Researcher: The target is a DUF600 family protein from Actinomycetes.

Target sequence: MTVPDIEVDYDSAESILEVIGRCLRVDRKLNQRKPWDGFVVVSGYEPGHSAHQAWRFVGEETQITTVSSLNPAFNKALIVRLRELTADPERGDWQTWIARYDLASDSFDHTFLWPGEDNGYNVLAYDTPMSAIEKLNPADQAE

Starting minibinder: MRELLVEEDRYRIYRERLDEHVYEFVIDVLDDGRVVYEFEFFVDADLADRYIEDMRRRPSERAQRLRRQYEYLRERRRRR

Folding the sequences together gives this model.
Amino acid sequence: MTVPDIEVDYDSAESILEVIGRCLRVDRKLNQRKPWDGFVVVSGYEPGHSAHQAWRFVGEETQITTVSSLNPAFNKALIVRLRELTADPERGDWQTWIARYDLASDSFDHTFLWPGEDNGYNVLAYDTPMSAIEKLNPADQAE
Amino acid sequence: MRELLVEEDRYRIYRERLDEHVYEFVIDVLDDGRVVYEFEFFVDADLADRYIEDMRRRPSERAQRLRRQYEYLRERRRRR
């Protein structure tokens, strides 16, 4: 269960995100208590400091979970390239990354948030609003 | 090797050197002796001493923020 079986194009954000998604879906800690309907990983980055938190969705319920600290999805070189490739010419590097997976559609949604646009996602300060996390559940977004 | 930095009834904080350049810090929130929330973050090695000092000075603030997240979700499980 490792990333090395997948070729990575370090000049393609899409290739990097695909590899990250495969590594997250099979994460040992995330999958300890199957089944789930989806999950979200919120990551924060600044010079010399990074953090991530994870939650899983079961029906309408949001549950605390974690991802393995050694998961290849968090490889520093990989993340540095992703940030370089997805930086905004005017805003620079994003600081917050929200990766949401929906099992039913087998798809990831990736959202990047820049300083000043984090909308309450503050993983680096150990403070993430739980109502915002609950709204990321696909079941919650259905009207 | 994982090193215990802070141990209290309601939380524990560890660090581990992952490689030459990076430390991982782990905060475990405890409820009745059990780990109910685990938070991990990564710090470049040249900044690690500052974070160790910070963790030892103000460890309860960080753990309380994480505990509040756990408590919020625990209460939501009972909603109907």

None of these binders has been made or tested, so all structures and effects on binding are predictions.

The first trial is Arg62→Lys, in the binder's second helix. What happens?

Modeller: Predicted affinity rises sharply. Arginine lies against the target's loop residue Tyr126 and hydrogen-bonds to it. Lysine keeps only the packing, and binder Ile27 now reaches Tyr126 too. The slimmer side chain may let the binder settle more closely around that ring. This variant becomes the parent.

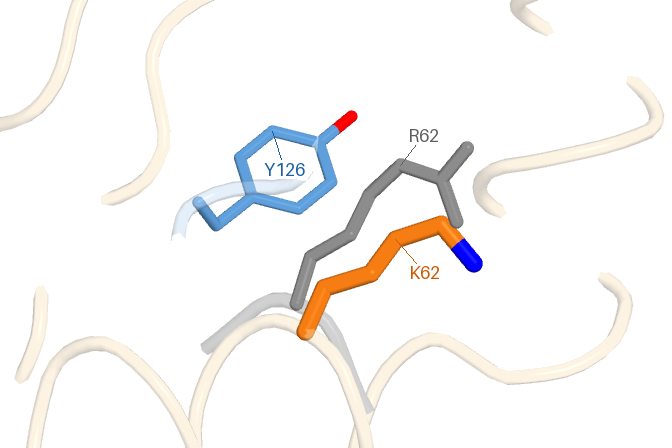
Arg62→Lys beside target Tyr126, with the old side chain gray, the new one orange and target residues blue. Only one of the repeated predictions is pictured each time, with dashes for its possible hydrogen bonds; some don't hold up in repeat predictions, and the text doesn't count them.

Researcher: What about Phe42→Ala, in the binder's fourth strand?

Modeller: It is predicted to be strongly deleterious. The backbone hydrogen bond to target Ser50 survives, but a methyl group cannot replace the ring against target His52 and Ser69. Binder Phe39 also loses touch with target Ala51 and Val123. Strand pairing apparently needs side-chain packing to support it.

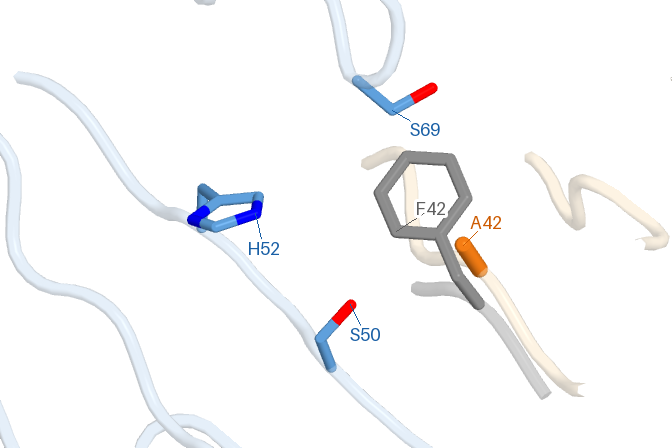
Phe42→Ala with target Ser50, His52 and Ser69.

Researcher: And Phe42→Ser with Tyr37→Thr, on the same strand?

Modeller: Predicted affinity falls. Ser42 keeps the backbone bond but gives up the ring's contacts. Thr37 still touches target Ile64 but loses tyrosine's hydrogen bond to target Gln53. The contacts don't explain why this pair costs less than Ala42 alone.

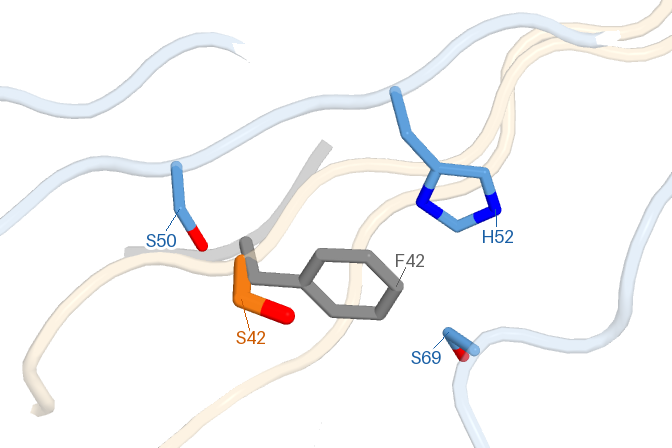
Phe42→Ser with target Ser50, His52 and Ser69.

Researcher: How do Lys62→Gln and Arg76→Val fare together in the second helix?

Modeller: Predicted affinity drops steeply, and the complex cannot be placed reliably. In the parent, Lys62 rests against target Tyr126 and Arg76 forms a salt bridge with target Glu134. Both substitutions remove a positive charge, and valine cannot form that bridge, but their effects can't be separated.

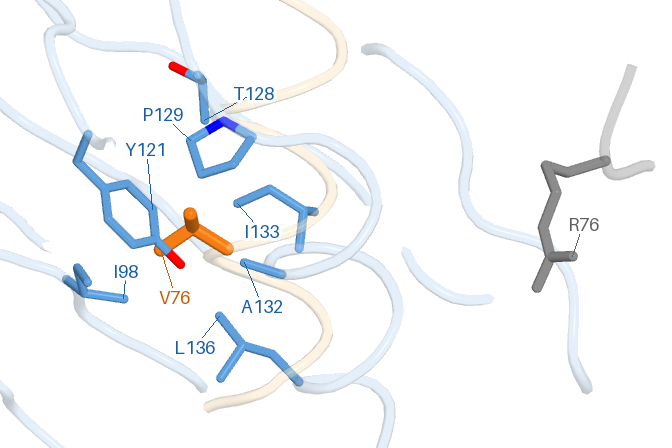
Arg76→Val, laid onto the parent's pose, near target Thr128, Pro129, Ala132 and Ile133.

Researcher: What does His21→Gly do in a binder loop?

Modeller: It is predicted to be deleterious. Neither residue makes a lasting contact with the target, so the interface offers no explanation. Glycine might make the loop too flexible.

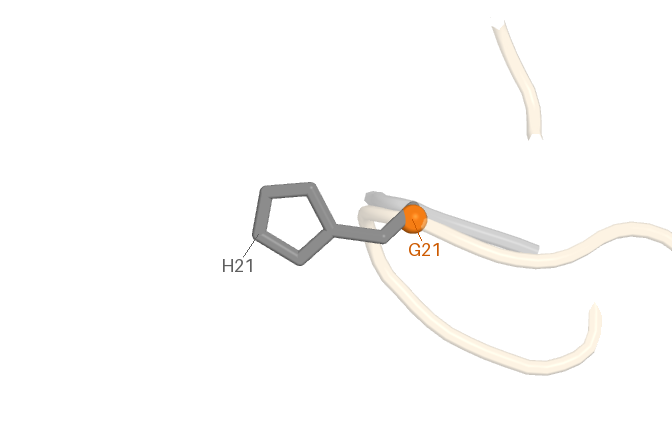
His21→Gly, with no target residue close enough to draw.

Researcher: Take Glu24→Leu in the third strand and Glu40→Leu in the fourth.

Modeller: Predicted affinity decreases. Glu24 only grazes target Ser69, whereas both leucines settle against it, and Leu40 adds a backbone hydrogen bond to target His52. However, Glu40's salt bridge to target Lys29 is gone, and some second-helix contacts slip. The added nonpolar contact seems not to repay those losses.

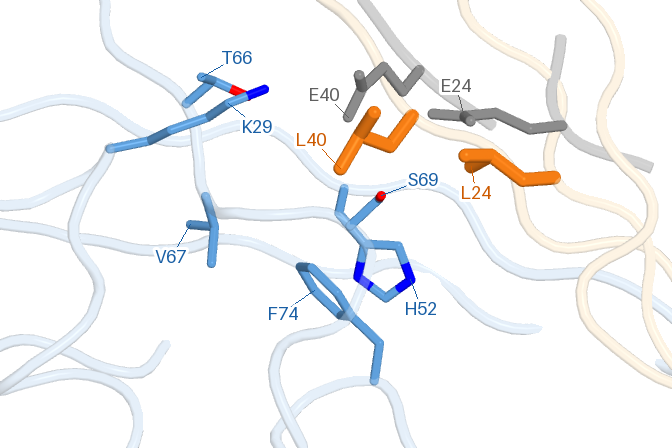
Glu40→Leu and Glu24→Leu near target Lys29, His52 and Ser69.

Researcher: What about Tyr37→Leu with Asp54→Phe, in the first helix?

Modeller: The pair is predicted to be highly deleterious. Leu37 stays against target Ile64 but has no hydroxyl for target Gln53. Asp54 only brushes target Tyr126, and phenylalanine finds no stable partner. Binder Tyr51 also loses its hydrogen bond to target His49, so the disturbance seems to spread.

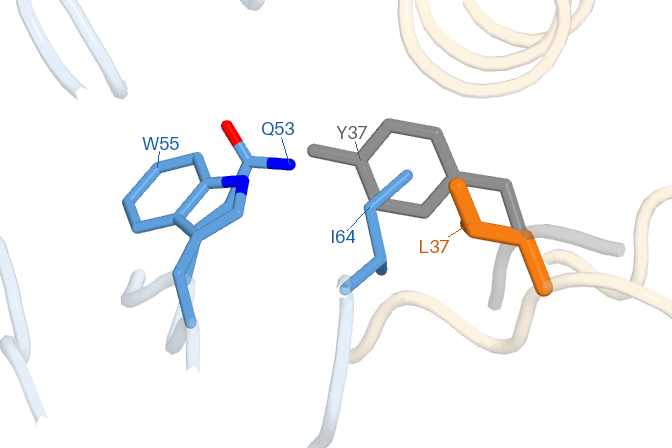
Tyr37→Leu with target Gln53, Trp55 and Ile64.

Researcher: And Phe39→Tyr in the fourth strand, with Ser60→Leu in the second helix?

Modeller: Predicted affinity increases. The ring at 39 stays among target Ala51, Gln53 and Tyr126, while its packing with target Val123 gives way to a hydrogen bond to that residue's backbone. A hydroxyl plausibly suits this polar edge. Position 60 makes no persistent target contact either way, though leucine could favor the helix, so neither substitution gets sole credit. Both join Lys62 in the new parent.

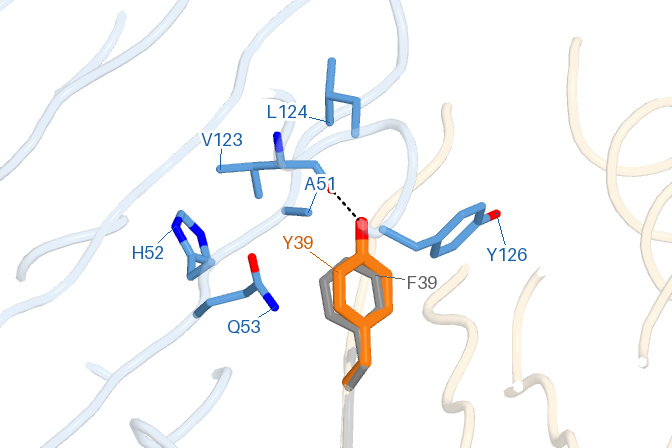
Phe39→Tyr among target Ala51, Gln53, Val123 and Tyr126.

Researcher: How about Phe42→Leu with Tyr72→Asp, in the second helix?

Modeller: Predicted affinity falls a long way. Leu42 keeps target Ser50 and Ser69 but misses His52. Tyr72 lies across Met130, Ser131 and Glu134 on a target helix and hydrogen-bonds to Glu134. Aspartate keeps none of this, and its negative charge may be unwelcome near that glutamate.

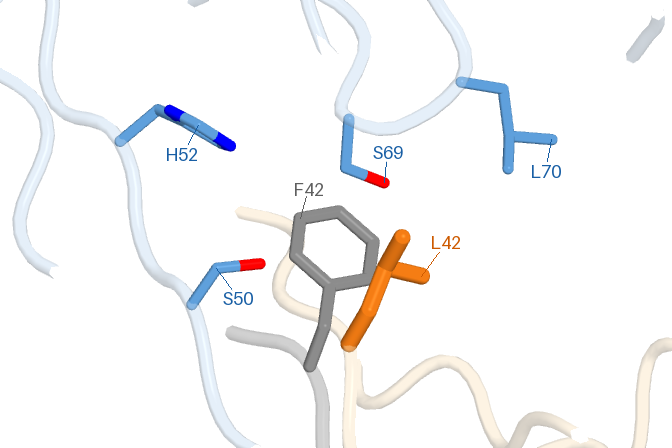
Phe42→Leu with target Ser50, His52 and Ser69.

Researcher: What comes of Arg65→Ser and Tyr70→Trp, both in the second helix?

Modeller: There is a large decrease in predicted affinity. Arg65 lines target Tyr126 and hydrogen-bonds to the backbone of target Ala125, while serine only bonds to Tyr126's backbone. Trp70 touches target Ile64, as tyrosine does. Binder Ile27 and Tyr39 also leave Tyr126, suggesting that weaker packing around this ring outweighs the hydrogen bonds gained elsewhere.

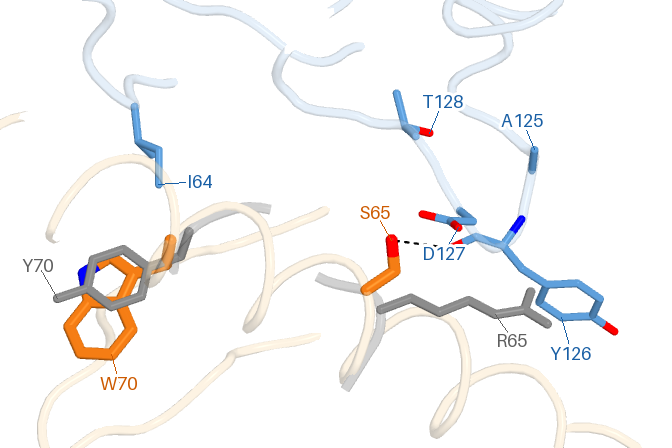
Arg65→Ser and Tyr70→Trp with target Ile64, Ala125 and Tyr126.

Researcher: And Glu24→Met with Leu47→Asn, in the first helix?

Modeller: Together they are predicted to be very deleterious. Met24 gains contact with target Ser69, but polar Asn47 hardly reaches target Gly48, which leucine covers. Binder Phe42 also parts from target His52, and binder Ile27 from target Tyr126. Leu47 may help seat the binder, though this trial doesn't isolate it.

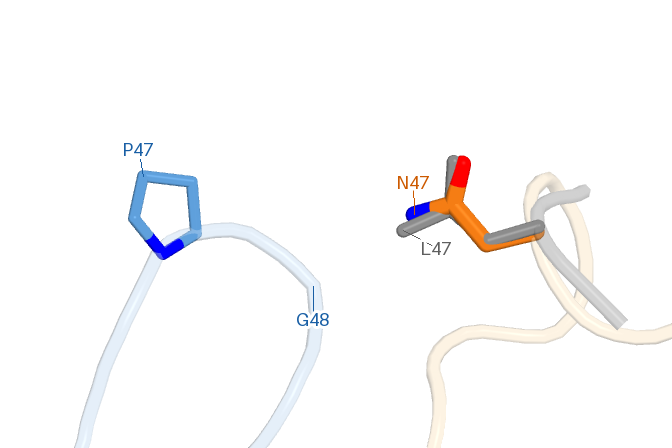
Leu47→Asn beside target Pro47 and Gly48.

Researcher: What about Leu66→Phe alone, in the second helix?

Modeller: Predicted affinity falls sharply, with no dependable binding arrangement. Leu66 is among the side chains surrounding target Tyr126. A larger, rigid ring probably doesn't fit that space.

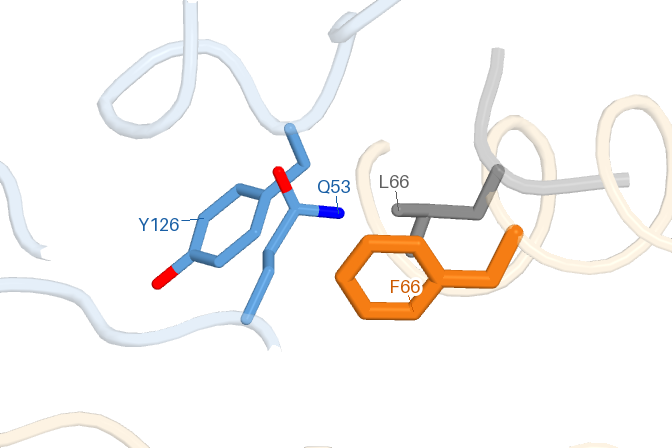
Leu66→Phe near target Gln53 and Tyr126.

Researcher: And Tyr72→His alone?

Modeller: That is predicted to be strongly deleterious, and the binder's placement becomes uncertain. Histidine is aromatic but shorter and more polar. It presumably cannot both cover target Met130 and Ser131 and hydrogen-bond to target Glu134 as tyrosine does.

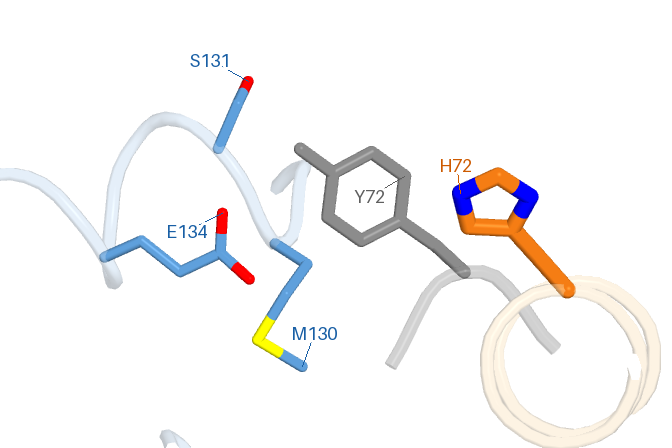
Tyr72→His with target Met130, Ser131 and Glu134.

Researcher: How does Glu40→Leu fare alongside Arg76→Gln?

Modeller: Predicted affinity decreases greatly. Leu40 again trades the salt bridge to target Lys29 for a backbone bond to target His52. Neutral Gln76 loses the bridge to target Glu134 and scarcely touches it. A bridge appears between binder Asp44 and target Lys76, but seemingly doesn't compensate.

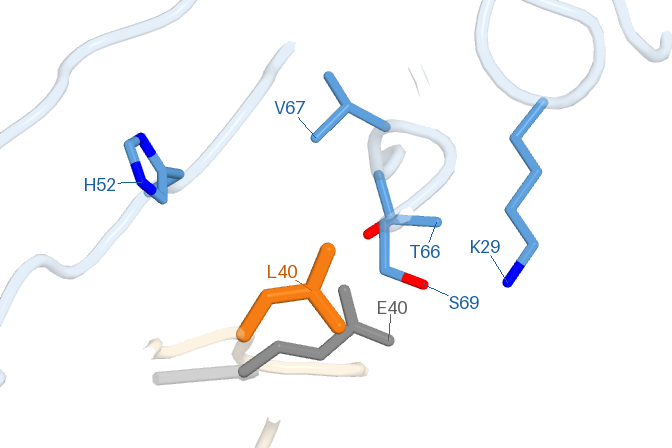
Glu40→Leu near target Lys29, His52 and Ser69.

Researcher: What if the current parent takes Lys62→Arg?

Modeller: Predicted affinity falls. Both side chains lie against target Tyr126, and this time arginine adds no hydrogen bond. The contacts don't explain the difference, but lysine is preferred in both backgrounds, perhaps because its tip is less bulky.

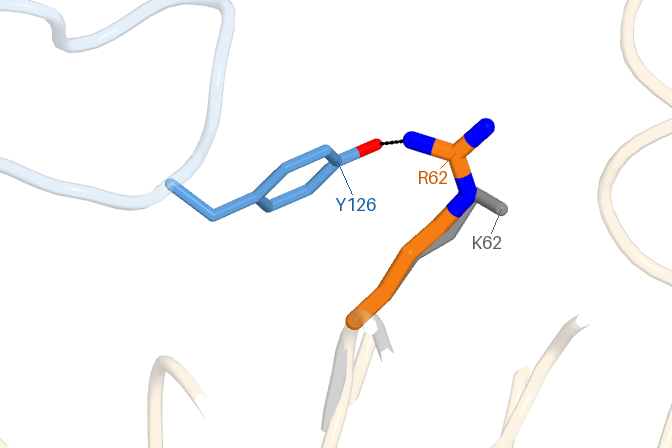
Lys62→Arg beside target Tyr126.

Researcher: And Leu47→Phe with Tyr72→Ala?

Modeller: The predicted loss of affinity is large, and no convincing complex emerges. Alanine is too small to span target Met130, Ser131 and Glu134, while phenylalanine adds bulk where leucine meets target Gly48. Given the result with His72, losing tyrosine could be enough, so the effect of Phe47 stays unknown.

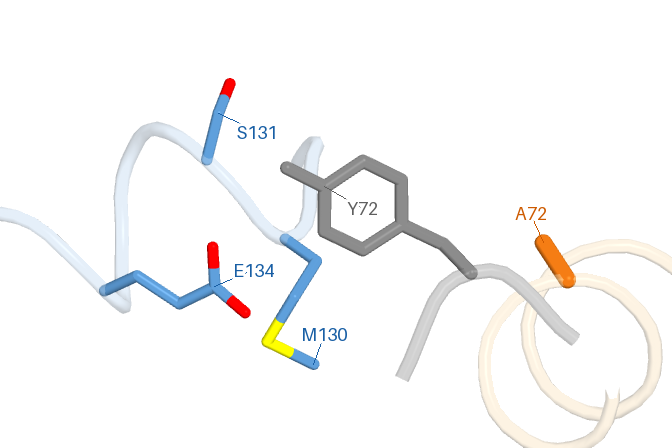
Tyr72→Ala with target Met130, Ser131 and Glu134.

Researcher: What about Arg77→His, near the end of the second helix?

Modeller: It is predicted to be roughly neutral. Histidine stays against target Glu61 and exchanges the salt bridge for a hydrogen bond to the backbone of target Thr62. The two interactions may be of similar value. The parent keeps arginine.

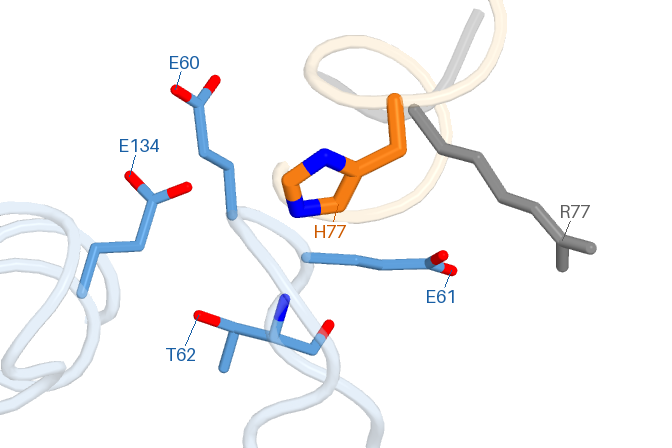
Arg77→His with target Glu61 and Thr62.

Researcher: How about Tyr37→Thr with Arg65→Tyr?

Modeller: Predicted affinity drops heavily, leaving the binding mode unresolved. Threonine lacks tyrosine's reach toward target Gln53, and a stiff ring at 65 may not follow arginine's path along target Tyr126 to Ala125. Either could contribute.

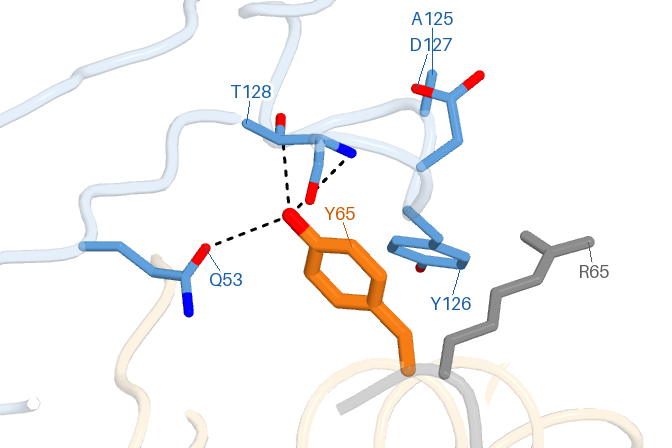
Arg65→Tyr near target Gln53, Ala125 and Tyr126.

Researcher: And Glu24→Arg with Gln69→His, in the second helix?

Modeller: This is predicted to be severely deleterious, with no trustworthy structure for the complex. Gln69 hydrogen-bonds to target Gln53 and the backbone of target Tyr126, and touches target Met130. Histidine may not reproduce that geometry, but the charge reversal at 24, near target Ser69, could also matter.

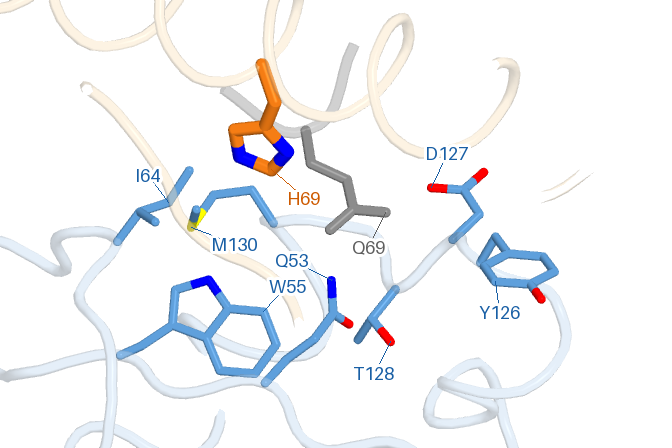
Gln69→His among target Gln53, Tyr126 and Met130.

Researcher: Which design is best overall?

Modeller: The parent carrying Phe39→Tyr, Ser60→Leu and Arg62→Lys. Its predicted affinity is far above that of the starting design, and its interface is modelled with confidence.

Final sequence: MRELLVEEDRYRIYRERLDEHVYEFVIDVLDDGRVVYEYEFFVDADLADRYIEDMRRRPLEKAQRLRRQYEYLRERRRRR

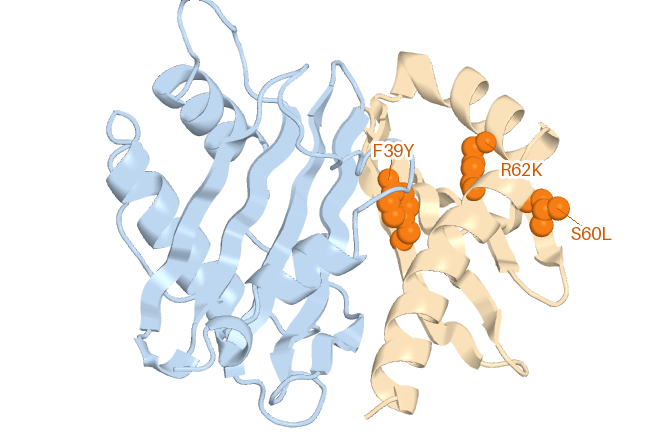
The final complex, with the target pale blue, the binder pale orange and side chains that differ from the start as orange spheres.

Researcher: What does this target want from a binder?

Modeller: The predictions favor a strand that pairs with target Gly48 and Ser50 through the backbones of binder Asp44 and Phe42. Its side chains matter too: a large ring at 42 for target His52 and Ser69, and tyrosines at 37 and 39 to combine packing with hydrogen bonds to target Gln53 and Val123.

They also favor enclosing target Tyr126 with binder Ile27, Tyr39, Phe41, Lys62, Arg65 and Leu66. Fit seems to count for more than size here, with lysine preferred to arginine at 62 and leucine to phenylalanine at 66. Against the target helix bearing Met130 and Glu134, they favor tyrosine at 72.

Other features look worth keeping: Glu40 opposite target Lys29, Arg76 opposite target Glu134, nonpolar Leu47 and the bridging amide of Gln69. These, like Tyr37, Tyr39 and Arg65, change only in paired substitutions, so their individual value is less certain. Position 77 accepts arginine or histidine.

The predictions argue against shrinking the rings at 42 and 72, crowding target Tyr126, trading the salt bridges at 40 and 76 for uncharged contacts, and putting glycine at loop position 21.